The target is the bacterial protein ApaG: MHTTDSQPSARPDTPPDIEVIAVPTFLAQHSDVTQNRFVFAYSITLHNRGHEAARLLERHWIITHADGQTEVVRGPGVVGEQPLLEPGASYTYSSGAVIPTPVGTMHGDYLFVRANGERFTVPIPSFTLSIPRVLH

The starting binder is a nanobody (VHH) of 119 residues: QVQLVESGGGLVQAGGSLRLSCAASGSSGLVLRMGWYRQAPGKQRELVAAINILGGTNYADSVKGRFTISRDNAKNTVYLQMNSLKPGDTAVYYCNLKLLSPSPTKEYWGQGTQVTVSS

Co-folded model of the target and the binder:
Amino acid sequence: MHTTDSQPSARPDTPPDIEVIAVPTFLAQHSDVTQNRFVFAYSITLHNRGHEAARLLERHWIITHADGQTEVVRGPGVVGEQPLLEPGASYTYSSGAVIPTPVGTMHGDYLFVRANGERFTVPIPSFTLSIPRVLH
Amino acid sequence: QVQLVESGGGLVQAGGSLRLSCAASGSSGLVLRMGWYRQAPGKQRELVAAINILGGTNYADSVKGRFTISRDNAKNTVYLQMNSLKPGDTAVYYCNLKLLSPSPTKEYWGQGTQVTVSS
């Protein structure tokens, strides 16, 4: 009986290590509380901690309002772009969401592709959209 | 019905300066990004500078330190201050605007303004 050590070939399909950081900001100047219009910017940083380049193809967002209603946004790219993330590179973009409640959440995923055509998804951790609660 | 009107282009000697402006009219949505692209004869259109909804800026490497993008929030107007101009900056400069919508991001382009830098 023989045990063969072949661990090198098991790595080609290693799950991607792309970090997603989301920072939301309430945009009071674009909002209208009397019309239940709450506008948030969100800044997304994508950091490729992996060893292979990957290109962002699509975004998928699930936006939940405080009343429990959801919106789904799916489409190509982010802000009209499909960035290529080289190993160790970061890409930051900002976009916005308009919701009818002062609080909500966002989560979702991105679809990426490697040079060899392999597609994979990267989860976007949930983050809260909330107006600031400020005592004056 | 968004319209983008560029101005400020022209002929300038190398080492000189120009300030481009782009006023957006007819916009009722959230402006996610405004920017400037350029296209020289025989070349592909390239990003020059952009400014996002939070005021963050992005520049092409070839213009960093020489060009400055800024925005007048009240007027939906973006500016490109171009200093230390070189003959290689000669191109048609296009204003670009990306607007949030319920569908995919909407993108609008100006007609372009010629910048010519002579030796």

Residues are numbered sequentially along each chain, not by an antibody scheme. The site is mostly a beta-strand surface, including target Val39, Ala41 and the stretch from Tyr91 to Val98. Beside it lie helical His30 and the loop residues Leu27, Val79 and Glu81. Every structure and every statement about binding here comes from computation, not measurement.

At the start, the binder's CDR1 rests Leu30 on target His30, Val39 and Gly96, and Leu32 on Ser95, while Arg33 forms a salt bridge with Glu81. In CDR2, Ile53 meets target Leu27 and Leu54 meets Ala41. In CDR3, Lys98 lies against target Val79, hydrogen-bonds to its backbone and also pairs with Glu81. This design is the first running best, against which variants are compared until one replaces it.

## Variant 1: position 103

Should the binder carry Ser103→Arg, its predicted affinity will fall. The CDR3 serine has no steady contact, and arginine only grazes target Val73. Meanwhile binder Lys98 loses its hydrogen bond to target Val79 and its salt bridge with Glu81, which may be the real cost. The edit is dropped.

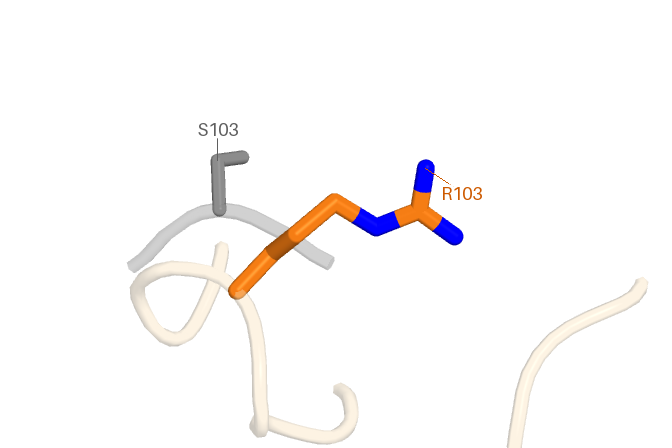
Ser103→Arg, with the old side chain gray and the new one orange; target residues, blue when shown, are too distant to be drawn. In every panel, a dashed line is a polar contact in that particular model; some don't hold up in repeat predictions, and the text doesn't count them.

## Variant 2: positions 32, 33 and 53

If Leu32→Phe + Arg33→Lys + Ile53→Thr is made, binding is likely to be far poorer. These binder positions previously engaged target Ser95, Glu81 and Leu27, but the complex can no longer be modelled with confidence. With no reliable new contacts to inspect, the loss cannot be pinned on one edit. None is kept.

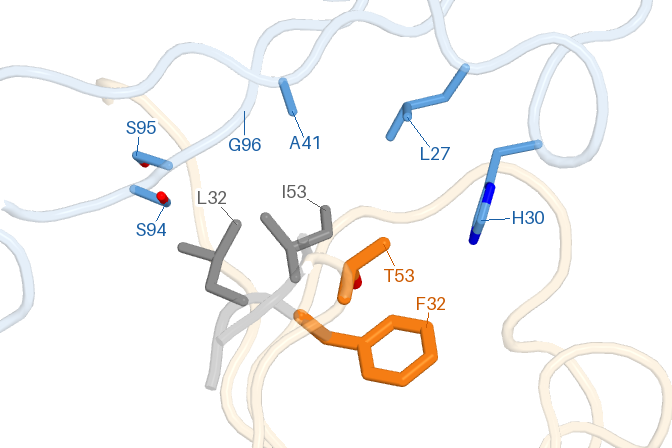
Ile53→Thr and Leu32→Phe, with target Leu27, His30, Ala41 and Ser94 to Gly96.

## Variant 3: position 30

What happens to predicted binding with Leu30→Glu is that it drops sharply. No trustworthy pose emerges. The leucine covered target His30, Val39 and Gly96, and a carboxylate would probably give up water there with little in return. Leucine stays.

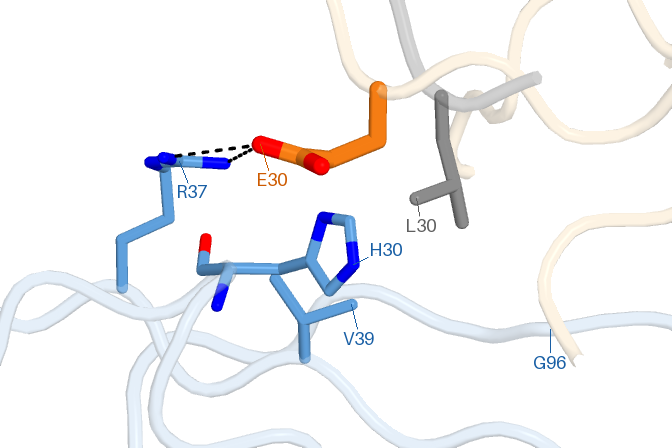
Leu30→Glu, with target His30, Arg37, Val39 and Gly96.

## Variant 4: positions 33, 54 and 100

The sequence containing Arg33→Gly + Leu54→Tyr + Leu100→Val is predicted to bind much more loosely. Again the binder's placement is uncertain. Glycine cannot make the salt bridge to target Glu81, tyrosine adds bulk where leucine met Ala41, and valine shortens a side chain that only skimmed Gly96 and Val98. Any of these could matter, and all are discarded.

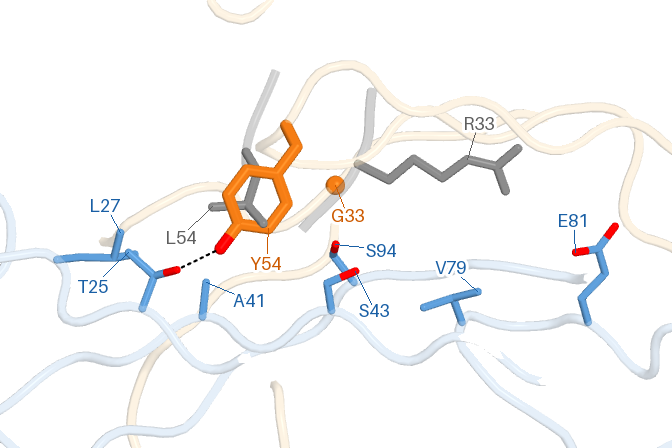
Leu54→Tyr and Arg33→Gly, with target Leu27, Ala41, Ser43, Val79, Glu81 and Ser94.

## Variant 5: positions 32, 98 and 103

Modelled binding after Leu32→Ile + Lys98→Arg + Ser103→Arg improves. Binder Ile32 still sits on target Ser95. Arg98 stays against Val79 but lacks lysine's hydrogen bond and salt bridge, and Arg103 finds no steady partner.

The pose shifts, however. Binder Leu30 leaves target Val39, Arg33 takes over the bond to the Val79 backbone, and framework Tyr37 now hydrogen-bonds to Glu81 and packs against it. The gain may come from this rearrangement, though no single edit can claim it. This variant becomes the running best.

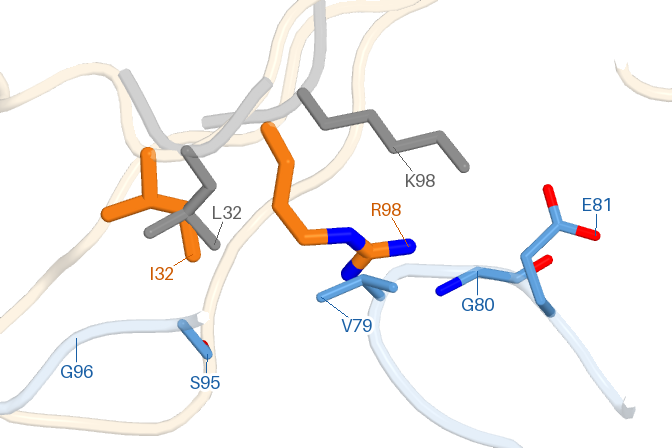
Lys98→Arg and Leu32→Ile, with target Val79 to Glu81, Ser95 and Gly96.

## Variant 6: position 30

Should the binder carry Leu30→Phe, its computed affinity will decline. Leucine now packs only on target His30, whereas phenylalanine also reaches Leu27 and Val39. The contacts do not explain the loss, a reminder that touching more of the target need not mean fitting it better. Leucine is retained.

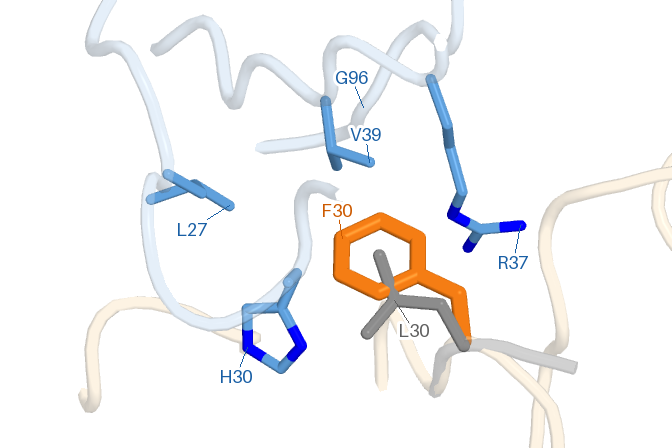
Leu30→Phe, with target Leu27, His30, Arg37, Val39 and Gly96.

## Variant 7: positions 32, 100 and 104

If Ile32→Leu + Leu100→Asp + Pro104→Asn is made, binding is expected to be much weaker. Binder position 32 keeps target Ser95, and position 104 has no steady contact either way. Leu100, though, had settled onto target Gly96, Ala97 and Val98, and aspartate abandons this nonpolar patch.

The pose moves too, separating binder Arg33 from target Val79 and breaking Tyr37's hydrogen bond to Glu81, although Arg98 picks up the Val79 backbone. Asp100 is the natural suspect, but it is not tested alone. The running best stands.

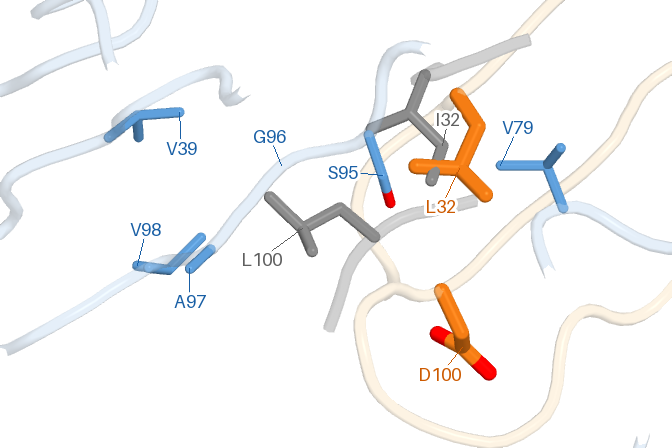
Leu100→Asp and Ile32→Leu, with target Val39, Val79 and Ser95 to Val98.

## Variant 8: position 52

What happens to modelled binding with Asn52→Phe is that it goes up. The CDR2 asparagine hydrogen-bonded to target Ser94. Phenylalanine gives up that bond but still packs there and extends to Val79 and Tyr93, whose nonpolar surfaces plausibly suit a ring. Binder Asn58 gains a hydrogen bond to the target Thr92 backbone, while Tyr37 loses its packing on Glu81. Phe52 joins the running best.

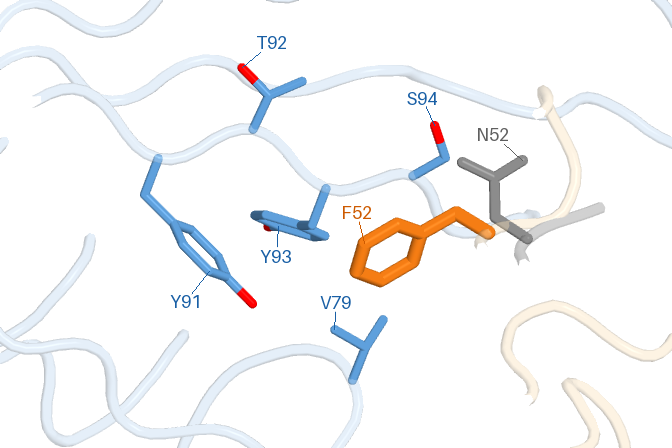
Asn52→Phe, with target Val79 and Tyr91 to Ser94.

## Variant 9: positions 52, 53 and 98

The sequence containing Phe52→Ala + Ile53→Met + Arg98→Leu is predicted to bind far less tightly. Binder Met53 keeps target Leu27 and adds Ala41, and Leu98 still meets Val79. Alanine, however, loses all of the ring's packing, and binder Asn58 lets go of target Thr92. Removing the ring is the likeliest cause, though the edits are not separated. None carries forward.

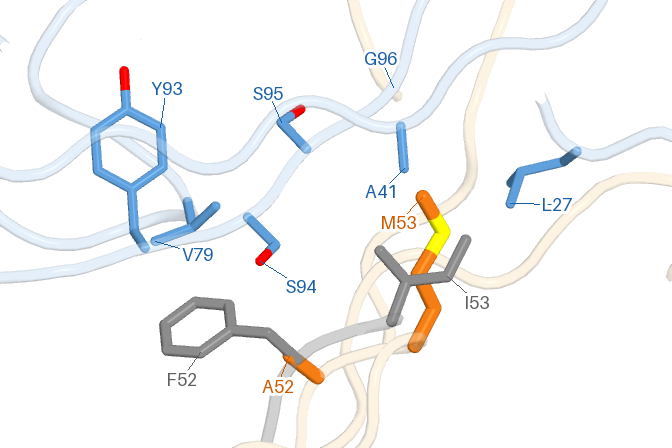
Ile53→Met and Phe52→Ala, with target Leu27, Ala41, Val79 and Tyr93 to Gly96.

## Variant 10: position 33

Predicted binding after Arg33→Lys strengthens. Like arginine, lysine packs on target Val79, hydrogen-bonds to its backbone and forms a salt bridge with Glu81. It no longer packs on Glu81, and binder Tyr37 resumes doing so, perhaps because the slimmer side chain leaves room. An edit that was part of the poorly scoring variant 2 thus helps when made alone in this background, and it enters the running best.

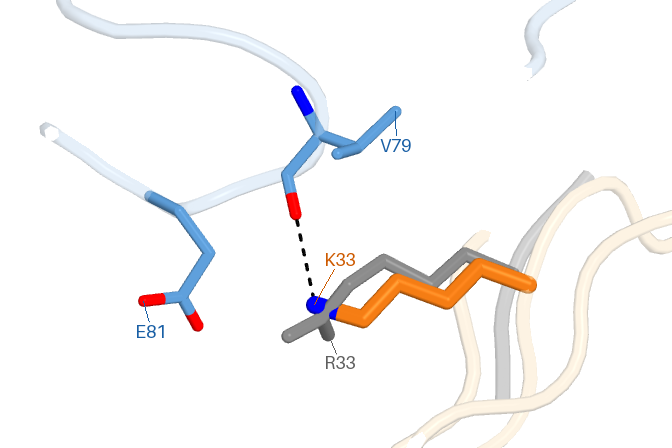
Arg33→Lys, with target Val79 and Glu81.

## Variant 11: position 103

Should the binder carry Arg103→His, its predicted affinity will hold about steady. By now Arg103 forms a salt bridge with target Glu71 and lies against Val73. Histidine keeps Val73 and trades the bridge for packing on Ile63, suggesting that the charge pair is replaceable. With no clear gain, arginine stays.

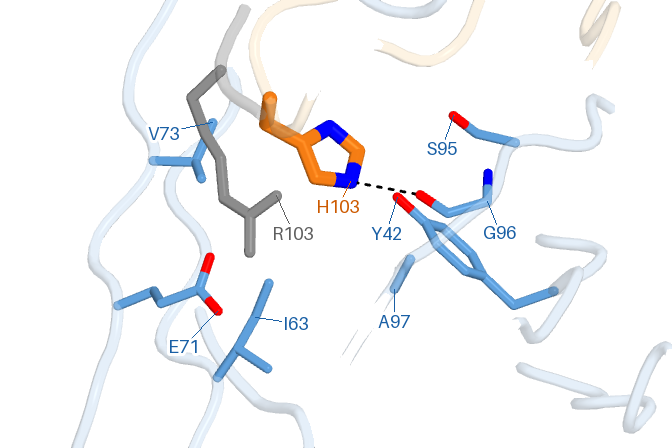
Arg103→His, with target Tyr42, Ile63, Glu71 and Val73.

## Variant 12: positions 32, 52 and 58

If Ile32→Thr + Phe52→Met + Asn58→Asp is made, the model expects poorer binding. Binder Thr32 merely brushes the target strand where isoleucine packed on Ser95. Met52 holds Tyr93 but not Val79 or Ser94, and Asp58 loses the bond to the Thr92 backbone. Binder Leu100 also slips off target Val98. New packing by binder Leu30 and Ile53 apparently cannot offset these losses, and the set is dropped.

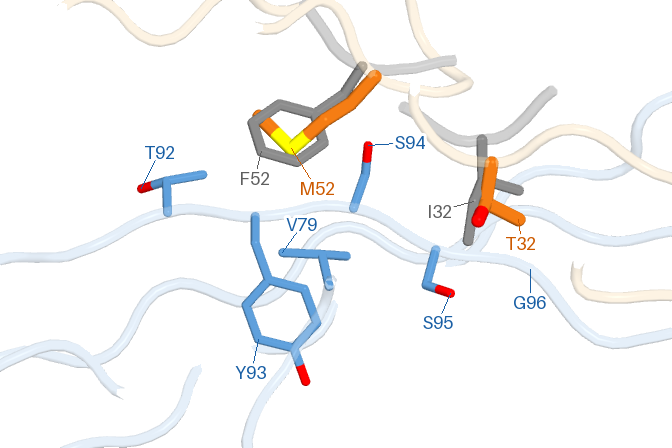
Phe52→Met and Ile32→Thr, with target Val79 and Thr92 to Gly96.

## Variant 13: positions 53, 98 and 102

With Ile53→Val + Arg98→Ile + Pro102→Gly, what happens to computed binding is that it rises. Binder Val53 leaves target Leu27 for Ala41, Ser94 and Ser95. Ile98 packs on Val79 as arginine did, but without a charge, and position 102 has no steady contact before or after.

Elsewhere, binder Leu30 reaches target Leu27, and Leu54 gains packing on Ser43 and a hydrogen bond from its own backbone to Ser94. Binder Lys33 loses its salt bridge with Glu81, and Phe52 leaves Ser94. All three edits pass into the running best, with the credit undivided.

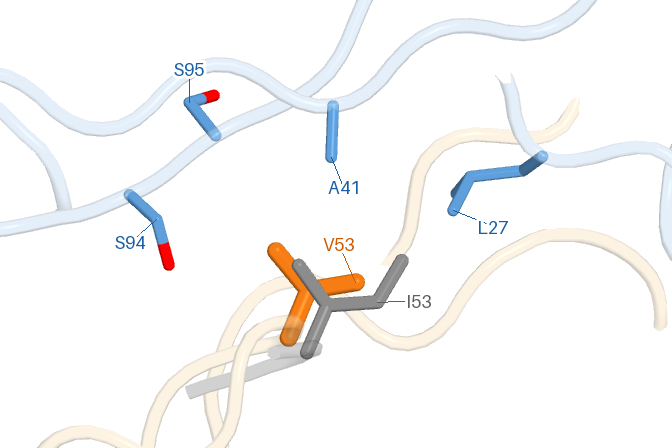
Ile53→Val, with target Leu27, Ala41, Ser94 and Ser95.

## Variant 14: position 53

The sequence containing Val53→Ile is predicted to bind about as tightly. Isoleucine regains target Leu27 and keeps Ala41 and Ser94, but not Ser95. Binder Leu54 loses its newly acquired contacts, while Leu30 gains packing on target Val39 and Arg103 on Glu71. This reversal suggests that the previous gain owes more to Ile98, Gly102 or both. Valine remains.

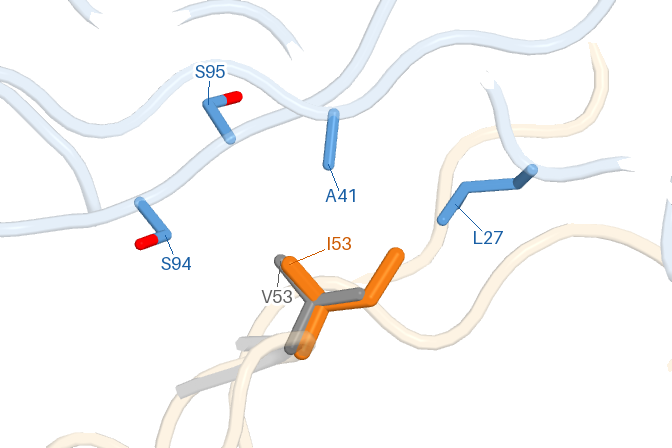
Val53→Ile, with target Leu27, Ala41, Ser94 and Ser95.

## Variant 15: positions 33, 101 and 107

Modelled binding after Lys33→Arg + Ser101→Asn + Glu107→Asp deteriorates. Binder Arg33 keeps the bond to the target Val79 backbone and restores the Glu81 salt bridge, but it stops packing on Val79, and binder Tyr37 stops packing on Glu81. Asn101 only grazes target Arg37, and Asp107 loses a faint touch on Gly80. The result agrees with the earlier preference for lysine, although the other edits may contribute. None is adopted.

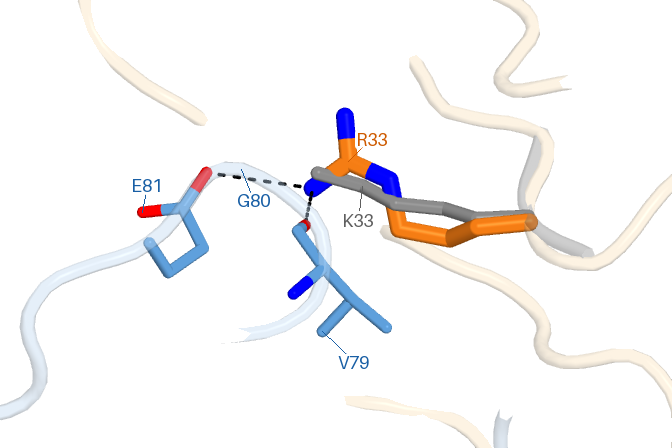
Lys33→Arg, with target Val79, Gly80 and Glu81.

## Variant 16: position 101

Should the binder carry Ser101→Gly, its expected affinity will stay much the same. Neither residue makes steady contact with the target, so there is probably little to lose or gain. Binder Arg103 adds packing on target Glu71 without evident benefit, and serine is kept.

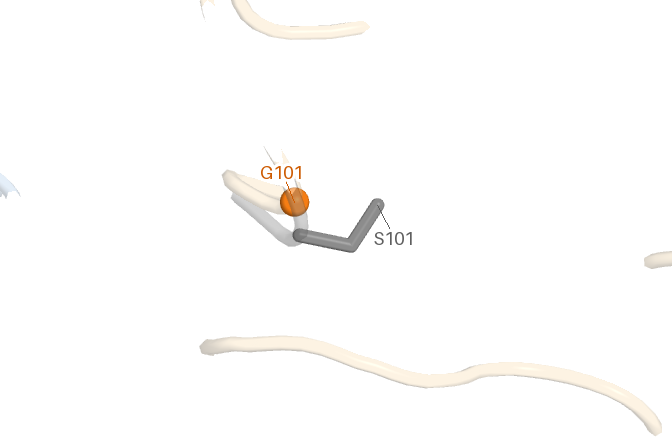
Ser101→Gly, with no target residue near enough to be drawn.

## Variant 17: position 33

If Lys33→Asn is made, binding is likely to be far poorer. Asparagine still packs on target Val79 and bonds to its backbone, so its own contacts do not explain the drop. Binder Tyr37 loses its packing on target Glu81, and Asn58 its bond to Thr92. Lysine's length, or its positive charge near Glu81, may help seat the wider interface. Lysine stays.

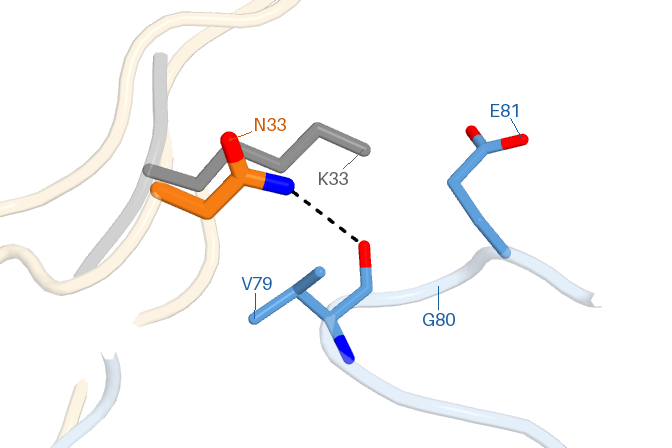
Lys33→Asn, with target Val79, Gly80 and Glu81.

## The overall best and what the target wants

The overall best is variant 13: QVQLVESGGGLVQAGGSLRLSCAASGSSGLVIKMGWYRQAPGKQRELVAAIFVLGGTNYADSVKGRFTISRDNAKNTVYLQMNSLKPGDTAVYYCNLILLSGRPTKEYWGQGTQVTVSS

It differs from the start by Leu32→Ile + Arg33→Lys + Asn52→Phe + Ile53→Val + Lys98→Ile + Pro102→Gly + Ser103→Arg. It is predicted to bind far better, with a confidently modelled interface.

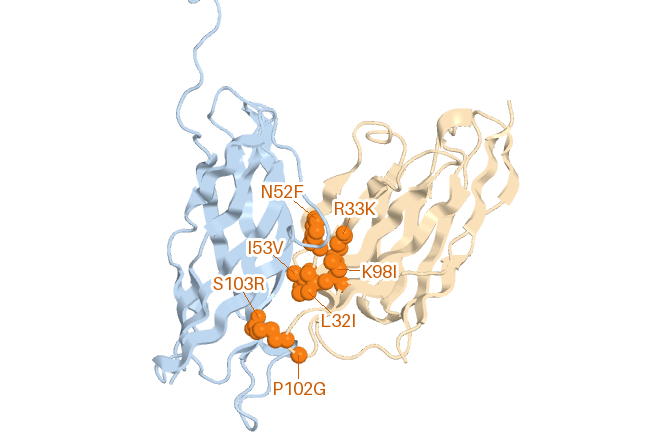
The final complex, with the target pale blue, the binder pale orange and the side chains that differ from the start as orange spheres.

The predictions favor a binder that surrounds target Val79. An aromatic Phe52 spans Val79 and Tyr93, Ile98 adds nonpolar packing, and Lys33 bonds to the Val79 backbone. Framework Tyr37 and Leu47 meet neighboring Glu81, and Tyr37 hydrogen-bonds to it. A salt bridge to Glu81 appears dispensable, even though lysine is preferred at binder position 33.

Along the strands, the predictions favor aliphatic side chains: binder Ile32 on target Ser95, valine or isoleucine at 53 and Leu54 near Ala41 and Ser94, and Leu100 over Gly96 to Val98. Binder Asn58 adds a bond to the target Thr92 backbone, and Leu30 covers Leu27 and His30. Binder position 103 accepts arginine or histidine, and 101 serine or glycine.

The clearest things to avoid are glutamate or phenylalanine at binder position 30 and asparagine at 33, each predicted to weaken binding on its own. Replacing the ring at 52 or placing an acid at 100 also looks unfavorable, though that evidence comes only from combined edits.